# Changing a minibinder against a Reichenbachiella repeat protein

The target is a tetratricopeptide repeat-containing protein from Reichenbachiella, or possibly one domain of it. Its site comprises a largely hydrophobic N-terminal helix, the serine-rich loop that follows, and a lysine-bearing surface on later helices.

Target sequence: MKNTIKTITFVVAAVLFMNTSSFASGAKEKAVEKAVSVVENGAPDDWMLLAEQADYLIKKNAGIANAKGWIQESLSIKEAPYNLEVMGDYYSKCNLNKQATEYYIKSMDAMKVENANVNTTHIQDKIAALR

The binder has 85 residues and meets the site with two helices.

Starting binder: NNMKKLSEREKNAVVGAFIARIILLSALRSIIEKEIRKVENDNSISSKERKSQVKELEDHLELVSVSIVNTKVGKSDFIKEQKAA

Co-folded model of the target and the binder:
């Protein structure tokens, strides 16, 4: 069991290391640069800004690993319906449906804490689309 | 946009390389998913140890999944830029 996990770890590292060339359009590189500039010029504890720039990158299919870092930082400051949903969207983009569902449920719970009668249909639709 | 227009043979070779990488990464993802299920059902280890091993495997699963997304996006962008060239 532990030797199998070590083998998987080695294979993952080897496969990812061997991909030394990247192909990205200039538009996606500029999207990442724009988002980084906005974050760097903002307040370091602005959880809404971090989530908004992560959301922007996820929708552009640009810098999604960078987006995750900002979502994590955003959530460490405050767990809100919006940034919980953005984390769900990140996992959905990666086809990690278990984790996406977990964060979408957390988002709905946070919405209901703010307003017990809130309409959660859009989140429920996102969960259903995961299959 | 600095992309030069390639011949059909050159375009097919690049697209083929993207496809081959997607297949490789998808196979690796499947292997990791199967190992997660195996660990989750392993009653010979404590619940705490199962959660720790699953977490490690899920971290690897995420890295591979992100690479699949980036490779698919790169393939799509290459095709779009060749049409625009």
């Amino acid at each position: 069991m532990k030797n199998t996990i070590k083998t998987i770890t080695f294979v993952v590292a080897a496969v990812l290391f061997m991909n030394t060339s990247s192909f990205a359009s200039g538009a996606k590189e500029k999207a990442v640069e724009k988002a980084v500039s906005v974050v760097e010029n903002g307040a370091p504890d602005d959880w809404m800004l971090l989530a908004e720039q992560a959301d922007y990158l996820i929708k552009k299919n640009a810098g999604i690993a960078n987006a995750k870092g900002w979502i994590q930082e955003s959530l460490s400051i405050k767990e809100a319906p919006y940034n919980l949903e953005v984390m769900g969207d990140y996992y959905s983009k990666c086809n990690l449906n278990k984790q996406a569902t977990e964060y979408y449920i957390k988002s709905m719970d946070a919405m209901k804490v703010e307003n017990a009668n809130v309409n959660t249909t859009h989140i429920q639709d996102k969960i259903a689309a995961l299959r | 946009n600095n992309m030069k227009k390639l011949s059909e043979r050159e375009k097919n070779a690049v697209v083929g390389a993207f496809i081959a990488r997607i297949i490789l990464l998808s196979a690796l993802r499947s292997i990791i998913e199967k190992e997660i299920r195996k660990v989750e059902n392993d009653n010979s280890i404590s619940s705490k140890e199962r959660k720790s091993q699953v977490k490690e495997l899920e971290d690897h699963l995420e890295l591979v999944s992100v690479s699949i997304v980036n490779t698919k996006v790169g393939k799509s962008d290459f095709i779009k830029e060749q049409k625009a060239a």

Every structure here, like every gain, loss or tie, is computed rather than measured. Each candidate is made from and compared with the reference, the best design so far.

## L28H, E35R, E56S and L61R

Binder Leu28 rests on target Val11, Val12 and Val15, Glu35 on Thr4 and Ile8, Glu56 on Ile5, and Leu61 on Leu96. Would I regret ordering this candidate?

Result: Probably; predicted binding is far worse, and the binder cannot be placed confidently. Putting histidine and arginine against hydrophobic surfaces is a plausible cause, though no change is isolated.

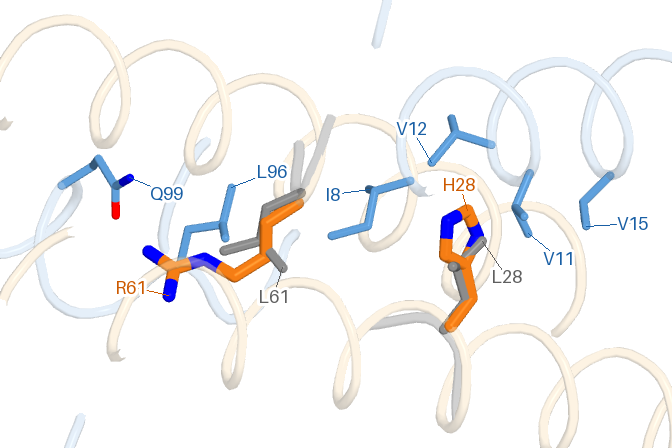
L28H and L61R overlaid on the reference pose near target Val12 and Leu96, with old side chains gray, new ones orange and target residues blue. In every panel, a dashed line is a polar contact in that particular model; the text follows the consensus of the predictions, so the two can differ.

## L24K and E62L

Binder Leu24 touches target Val15, while binder Glu62 forms a salt bridge with target Lys68 and hydrogen-bonds to Tyr90. Plainly, do these changes help or harm?

Result: They harm predicted binding severely. No reliable arrangement emerges, perhaps because one change puts charge on a hydrophobic contact and the other removes a charge pair.

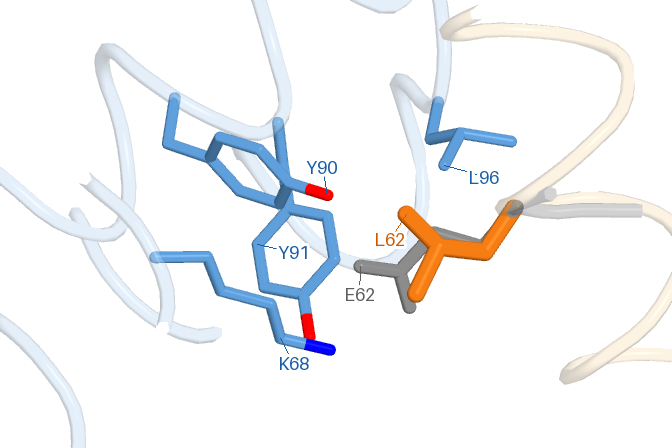
E62L overlaid on the reference pose near target Lys68 and Tyr90.

## V14K

Binder Val14 has no lasting target contact. Would you expect lysine here to destabilise the complex?

Result: No, the complex is predicted to be stabilised, and this becomes the reference. Lys14 only grazes target Thr20, Ser21 and Ser22, but binder Ala17 gains a backbone hydrogen bond to Ser21, and binder Phe18 meets both serines. A polar residue may suit this hydroxyl-rich loop better.

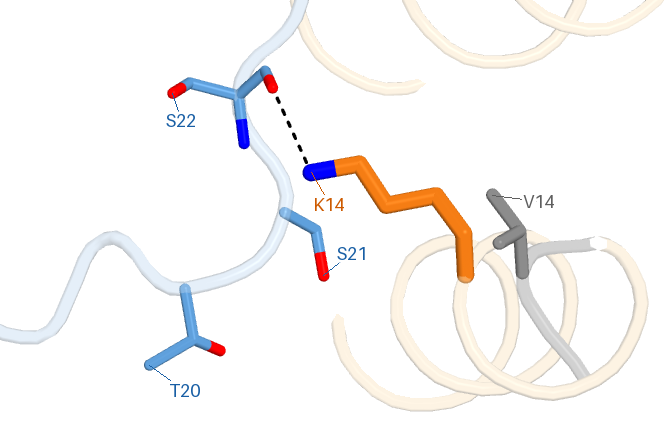
V14K beside target Thr20, Ser21 and Ser22.

## R29Q

Binder Arg29 hydrogen-bonds to the backbone of target Cys94 and Asn95. What is glutamine's effect on binding?

Result: Negative, by a large predicted margin. Gln29 holds no stable contact, suggesting that reaching this backbone takes arginine's length and multiple hydrogen-bond donors.

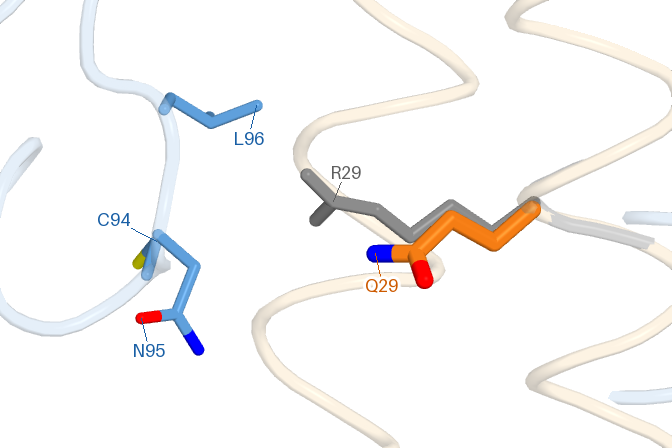
R29Q beside target Cys94 and Asn95.

## L25Y

Binder Leu25 lies against target Val15. Is tyrosine likely to make the binder stickier?

Result: No, predicted binding is about unchanged, so the reference stays. Tyr25 keeps that contact and adds target Asn19, but the binder loses contacts with target Ser21 and Ser22, possibly cancelling the gain.

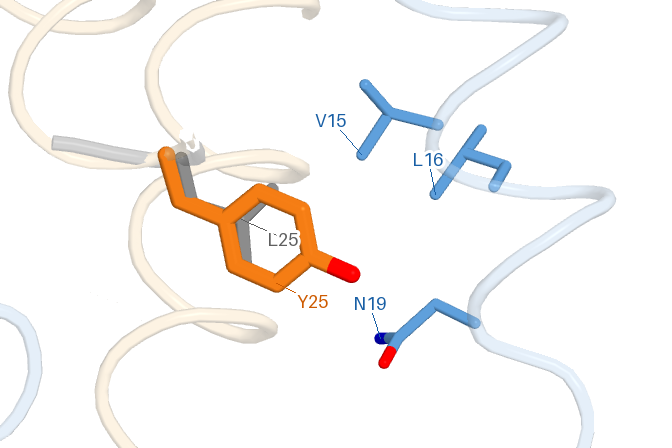
L25Y beside target Val15 and Asn19.

## K14V, R21K, L24I and D77S

Binder Lys14 skims the target loop, Arg21 bonds to the backbone of target Val15 and Met18, Leu24 touches target Val15, and Asp77 pairs with target Lys28. Do these changes compromise recognition?

Result: Yes, modelled recognition suffers. Val14 finds target Phe23 and Ile24 adds target Met18, but Lys21 bonds only to Met18 and Ser77 disengages. The lost salt bridge may contribute.

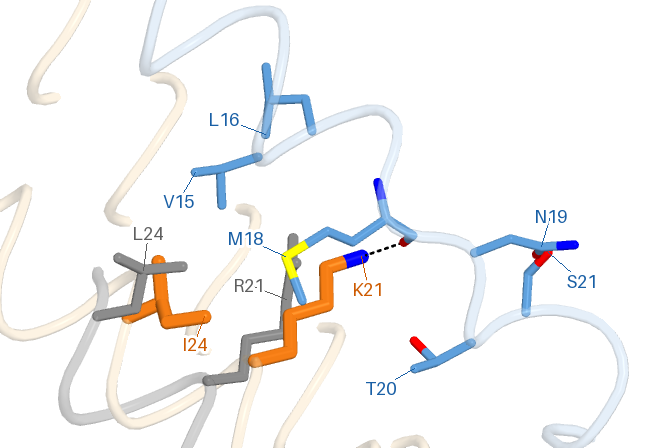
R21K and L24I beside target Val15 and Met18.

## E35R and F78L

Binder Glu35 leans on target Thr4 and Ile8, and binder Phe78 on target Phe23. Is this an order I would regret?

Result: Probably; computed binding gets worse. Arg35 adds a hydrogen bond to the backbone of target Met1, while Leu78 scarcely reaches Phe23. Losing the aromatic pairing may outweigh the new bond.

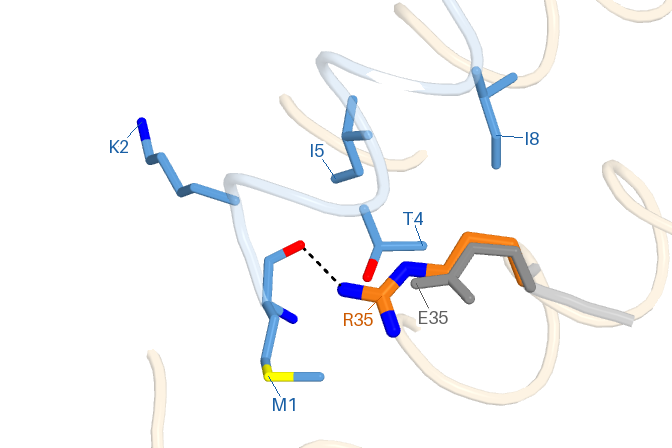
E35R beside target Met1, Thr4 and Ile8.

## I32A

Binder Ile32 sits against target Ile8. Does alanine help or harm binding?

Result: It harms predicted binding greatly. Ala32 loses the contact, and although binder Ile31 now meets Ile8, it apparently cannot replace the missing hydrophobic packing.

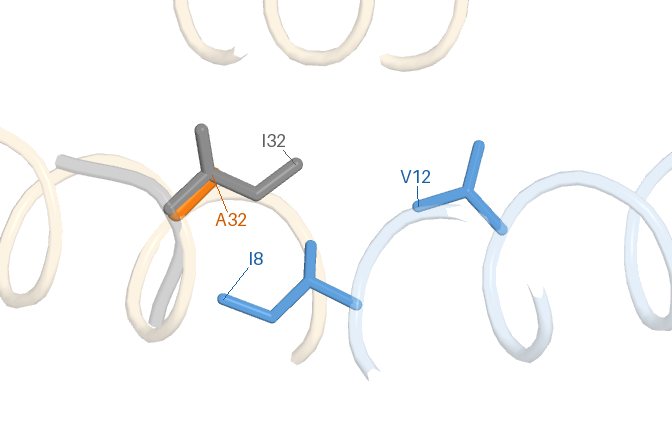
I32A beside target Ile8 and Val12.

## Q53M

Binder Gln53 touches target Ile5. Should methionine destabilise the complex?

Result: No, predicted stability stays about the same, and the reference stands. Met53 keeps Ile5 and adds target Met1, but contact with a chain end, often mobile, may be worth little.

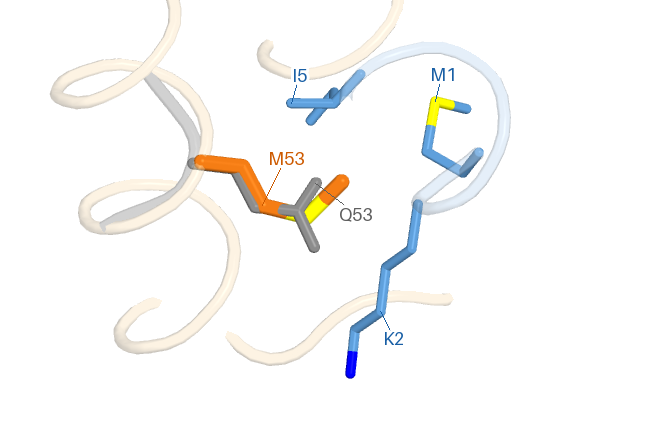
Q53M beside target Met1 and Ile5.

## I32F, L63W, D77N and F78W

Binder Ile32 meets target Ile8, Leu63 brushes target Leu16, Asp77 pairs with target Lys28, and Phe78 meets target Phe23. What is the effect?

Result: Negative; predicted binding falls steeply. Phe32 keeps Ile8 and Trp63 covers target Val12 and Leu16, but Asn77 loses the salt bridge and Trp78 leaves Phe23. Those losses, or the added bulk, could be responsible.

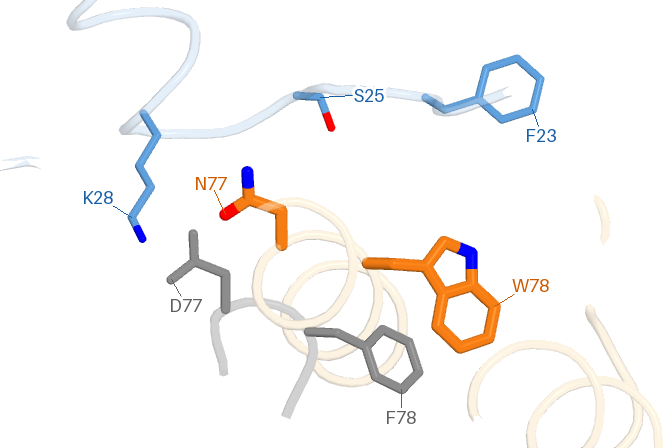
D77N and F78W beside target Phe23, Ser25 and Lys28.

## H60N and E81A

Binder His60 hydrogen-bonds to target Thr9 and touches Val12, while binder Glu81 lies against target Phe23. Is this candidate likely to be stickier?

Result: Yes, it is predicted to be stickier and becomes the reference. Asn60 preserves both contacts and adds target Ile8, and Ala81 still meets Phe23. A compact amide may fit better, or removing charge beside an aromatic ring may help.

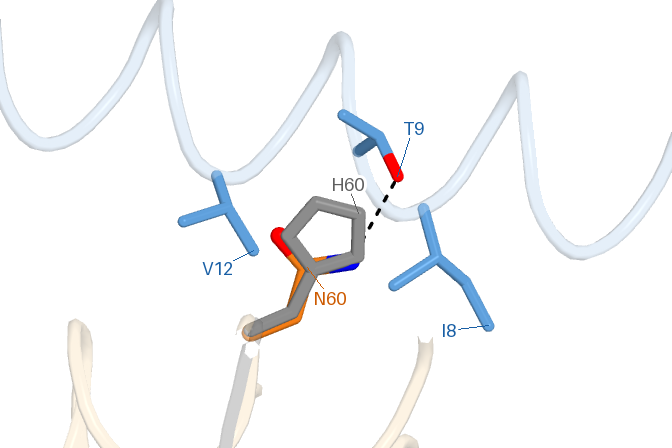
H60N beside target Ile8, Thr9 and Val12.

## N60S and S65W

Binder Asn60 bonds to target Thr9, and binder Ser65 nestles against target Cys94 and Leu96. Is recognition compromised by these changes?

Result: Yes, predicted recognition is badly compromised. Ser60 loses the hydrogen bond, and Trp65 trades Leu96 for target Asn95. Serine may be too short, tryptophan too bulky, or both.

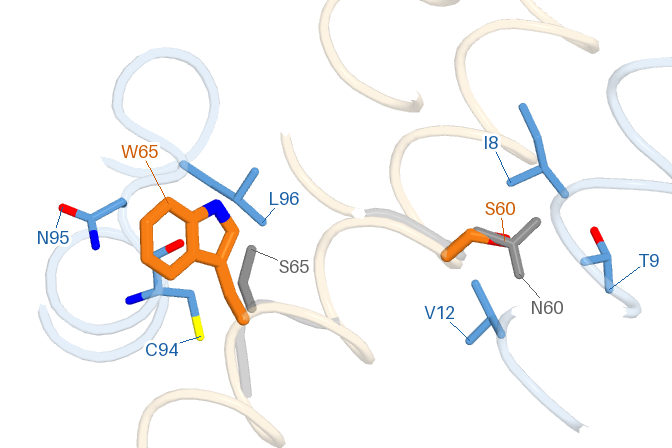
S65W and N60S with target Thr9, Cys94 and Leu96.

## E56I, L63A, V69F and A85L

Binder Glu56, Leu63 and Val69 touch target Ile5, Val12 and Lys93 respectively, while binder Ala85 has no regular partner. Would I regret this order?

Result: No, predicted binding improves, and all four changes enter the reference. Phe69 spans target Asn61, Ile64 and Lys93, and Ile56 gives Ile5 a hydrophobic partner. Ala63 makes only glancing contact and Leu85 nothing lasting. The first two are plausible contributors, but neither is tested alone.

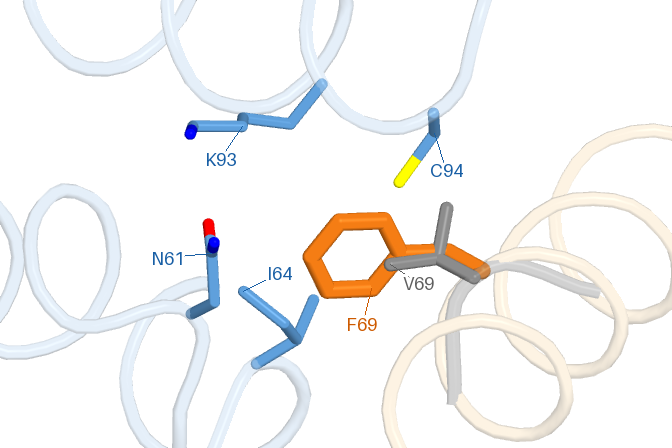
V69F beside target Asn61, Ile64 and Lys93.

## F18M and E62D

Binder Phe18 covers target Ser21 and Ser22. Binder Glu62 pairs with target Lys68 and both bonds to and presses against Tyr90. Put plainly, help or harm?

Result: Harm, with a large predicted loss. Met18 lets go of the loop, while Asp62 keeps both polar bonds but loses the packing against Tyr90. Either loss of packing could matter.

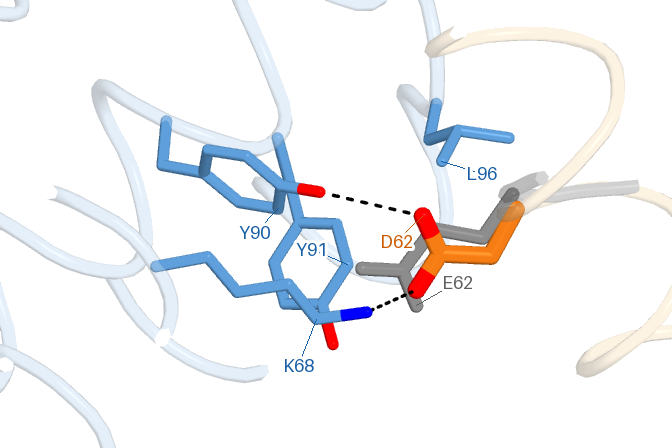
E62D beside target Lys68, Tyr90 and Leu96.

## F18Q, R21N, D77Y and F78V

Binder Phe18 rests on the target loop, which Arg21 grazes. Binder Asp77 and Phe78 hold target Lys28 and Phe23. Would you expect these changes to destabilise the complex?

Result: Yes, strong destabilisation is predicted. Gln18 meets Phe23 and Asn21 bonds to target Asn19, but Tyr77 and Val78 detach. The binder shifts and its Arg29 loses its bonds to the target backbone, suggesting that the damage spreads.

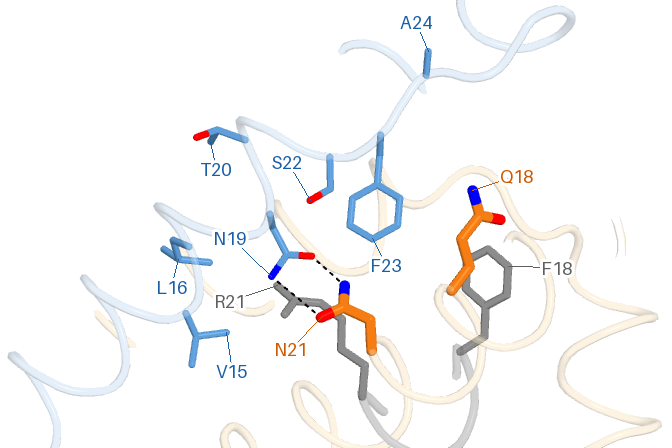
R21N and F18Q beside target Asn19 and Phe23.

## R21T, L61V, F69L and F78Y

Binder Arg21 skims the target loop, Leu61 touches target Leu96, Phe69 spans target Asn61, Ile64 and Lys93, and Phe78 meets target Phe23. What is the effect?

Result: Neutral; predicted binding is similar and the reference stays. Thr21 hydrogen-bonds to target Ser21 and Tyr78 keeps Phe23, while Val61 recedes from Leu96 and Leu69 loses Asn61. Gains and losses may balance.

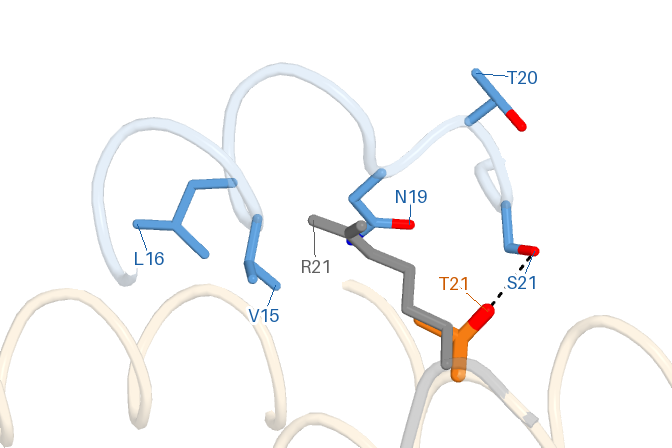
R21T beside target Asn19, Thr20 and Ser21.

## F18I, E40S, L57N and N60D

Binder Phe18 covers target Ser21 and Ser22, Glu40 pairs with target Lys98, Leu57 meets target Ile5 and Ile8, and Asn60 bonds to target Thr9. Is the binder likely to become stickier?

Result: No, it is predicted to be far less sticky. Asp60 keeps its bond and Ile18 moves to target Phe23, but Ser40 loses the salt bridge and Asn57 hardly reaches Ile5. Binder Arg29 also loses its hydrogen bonds. Several of these losses probably contribute.

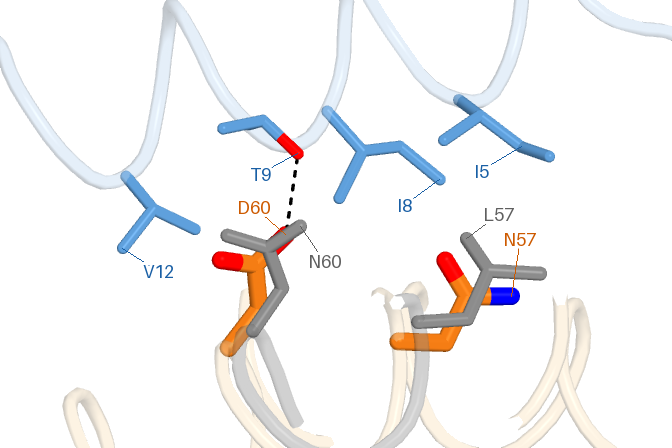
N60D and L57N beside target Ile5, Ile8 and Thr9.

## The best design and what the predictions favor

The best design carries V14K, E56I, H60N, L63A, V69F, E81A and A85L, and is predicted to bind far better than the start, with a confidently modelled interface.

Final binder: NNMKKLSEREKNAKVGAFIARIILLSALRSIIEKEIRKVENDNSISSKERKSQVKILEDNLEAVSVSIFNTKVGKSDFIKAQKAL

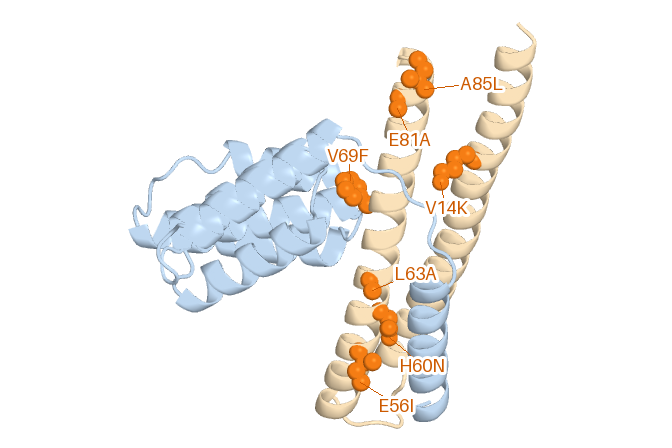
The final complex, with the target pale blue, the binder pale orange and side chains differing from the start as orange spheres.

Along the target's first helix, the predictions favor hydrophobic side chains at binder positions 24, 28, 32 and 57, with asparagine at 60 bonding to target Thr9. Near the target loop, they favor lysine at 14, phenylalanine at 18, and phenylalanine or tyrosine at 78.

Elsewhere, they favor binder Arg29 for its reach to the target backbone, a small residue at 65 and sizeable hydrophobic ones at 61 and 69. Acids answer the target's lysines: binder Glu40 and Glu58 pair with Lys98, Glu62 with Lys68, and Asp77 with Lys28.

Of these preferences, only those at 14, 29 and 32 rest on single changes; the rest are inferred from combinations and contacts. The predictions argue against shortening Arg29 or Ile32, making the hydrophobic contacts polar, or removing the paired acids.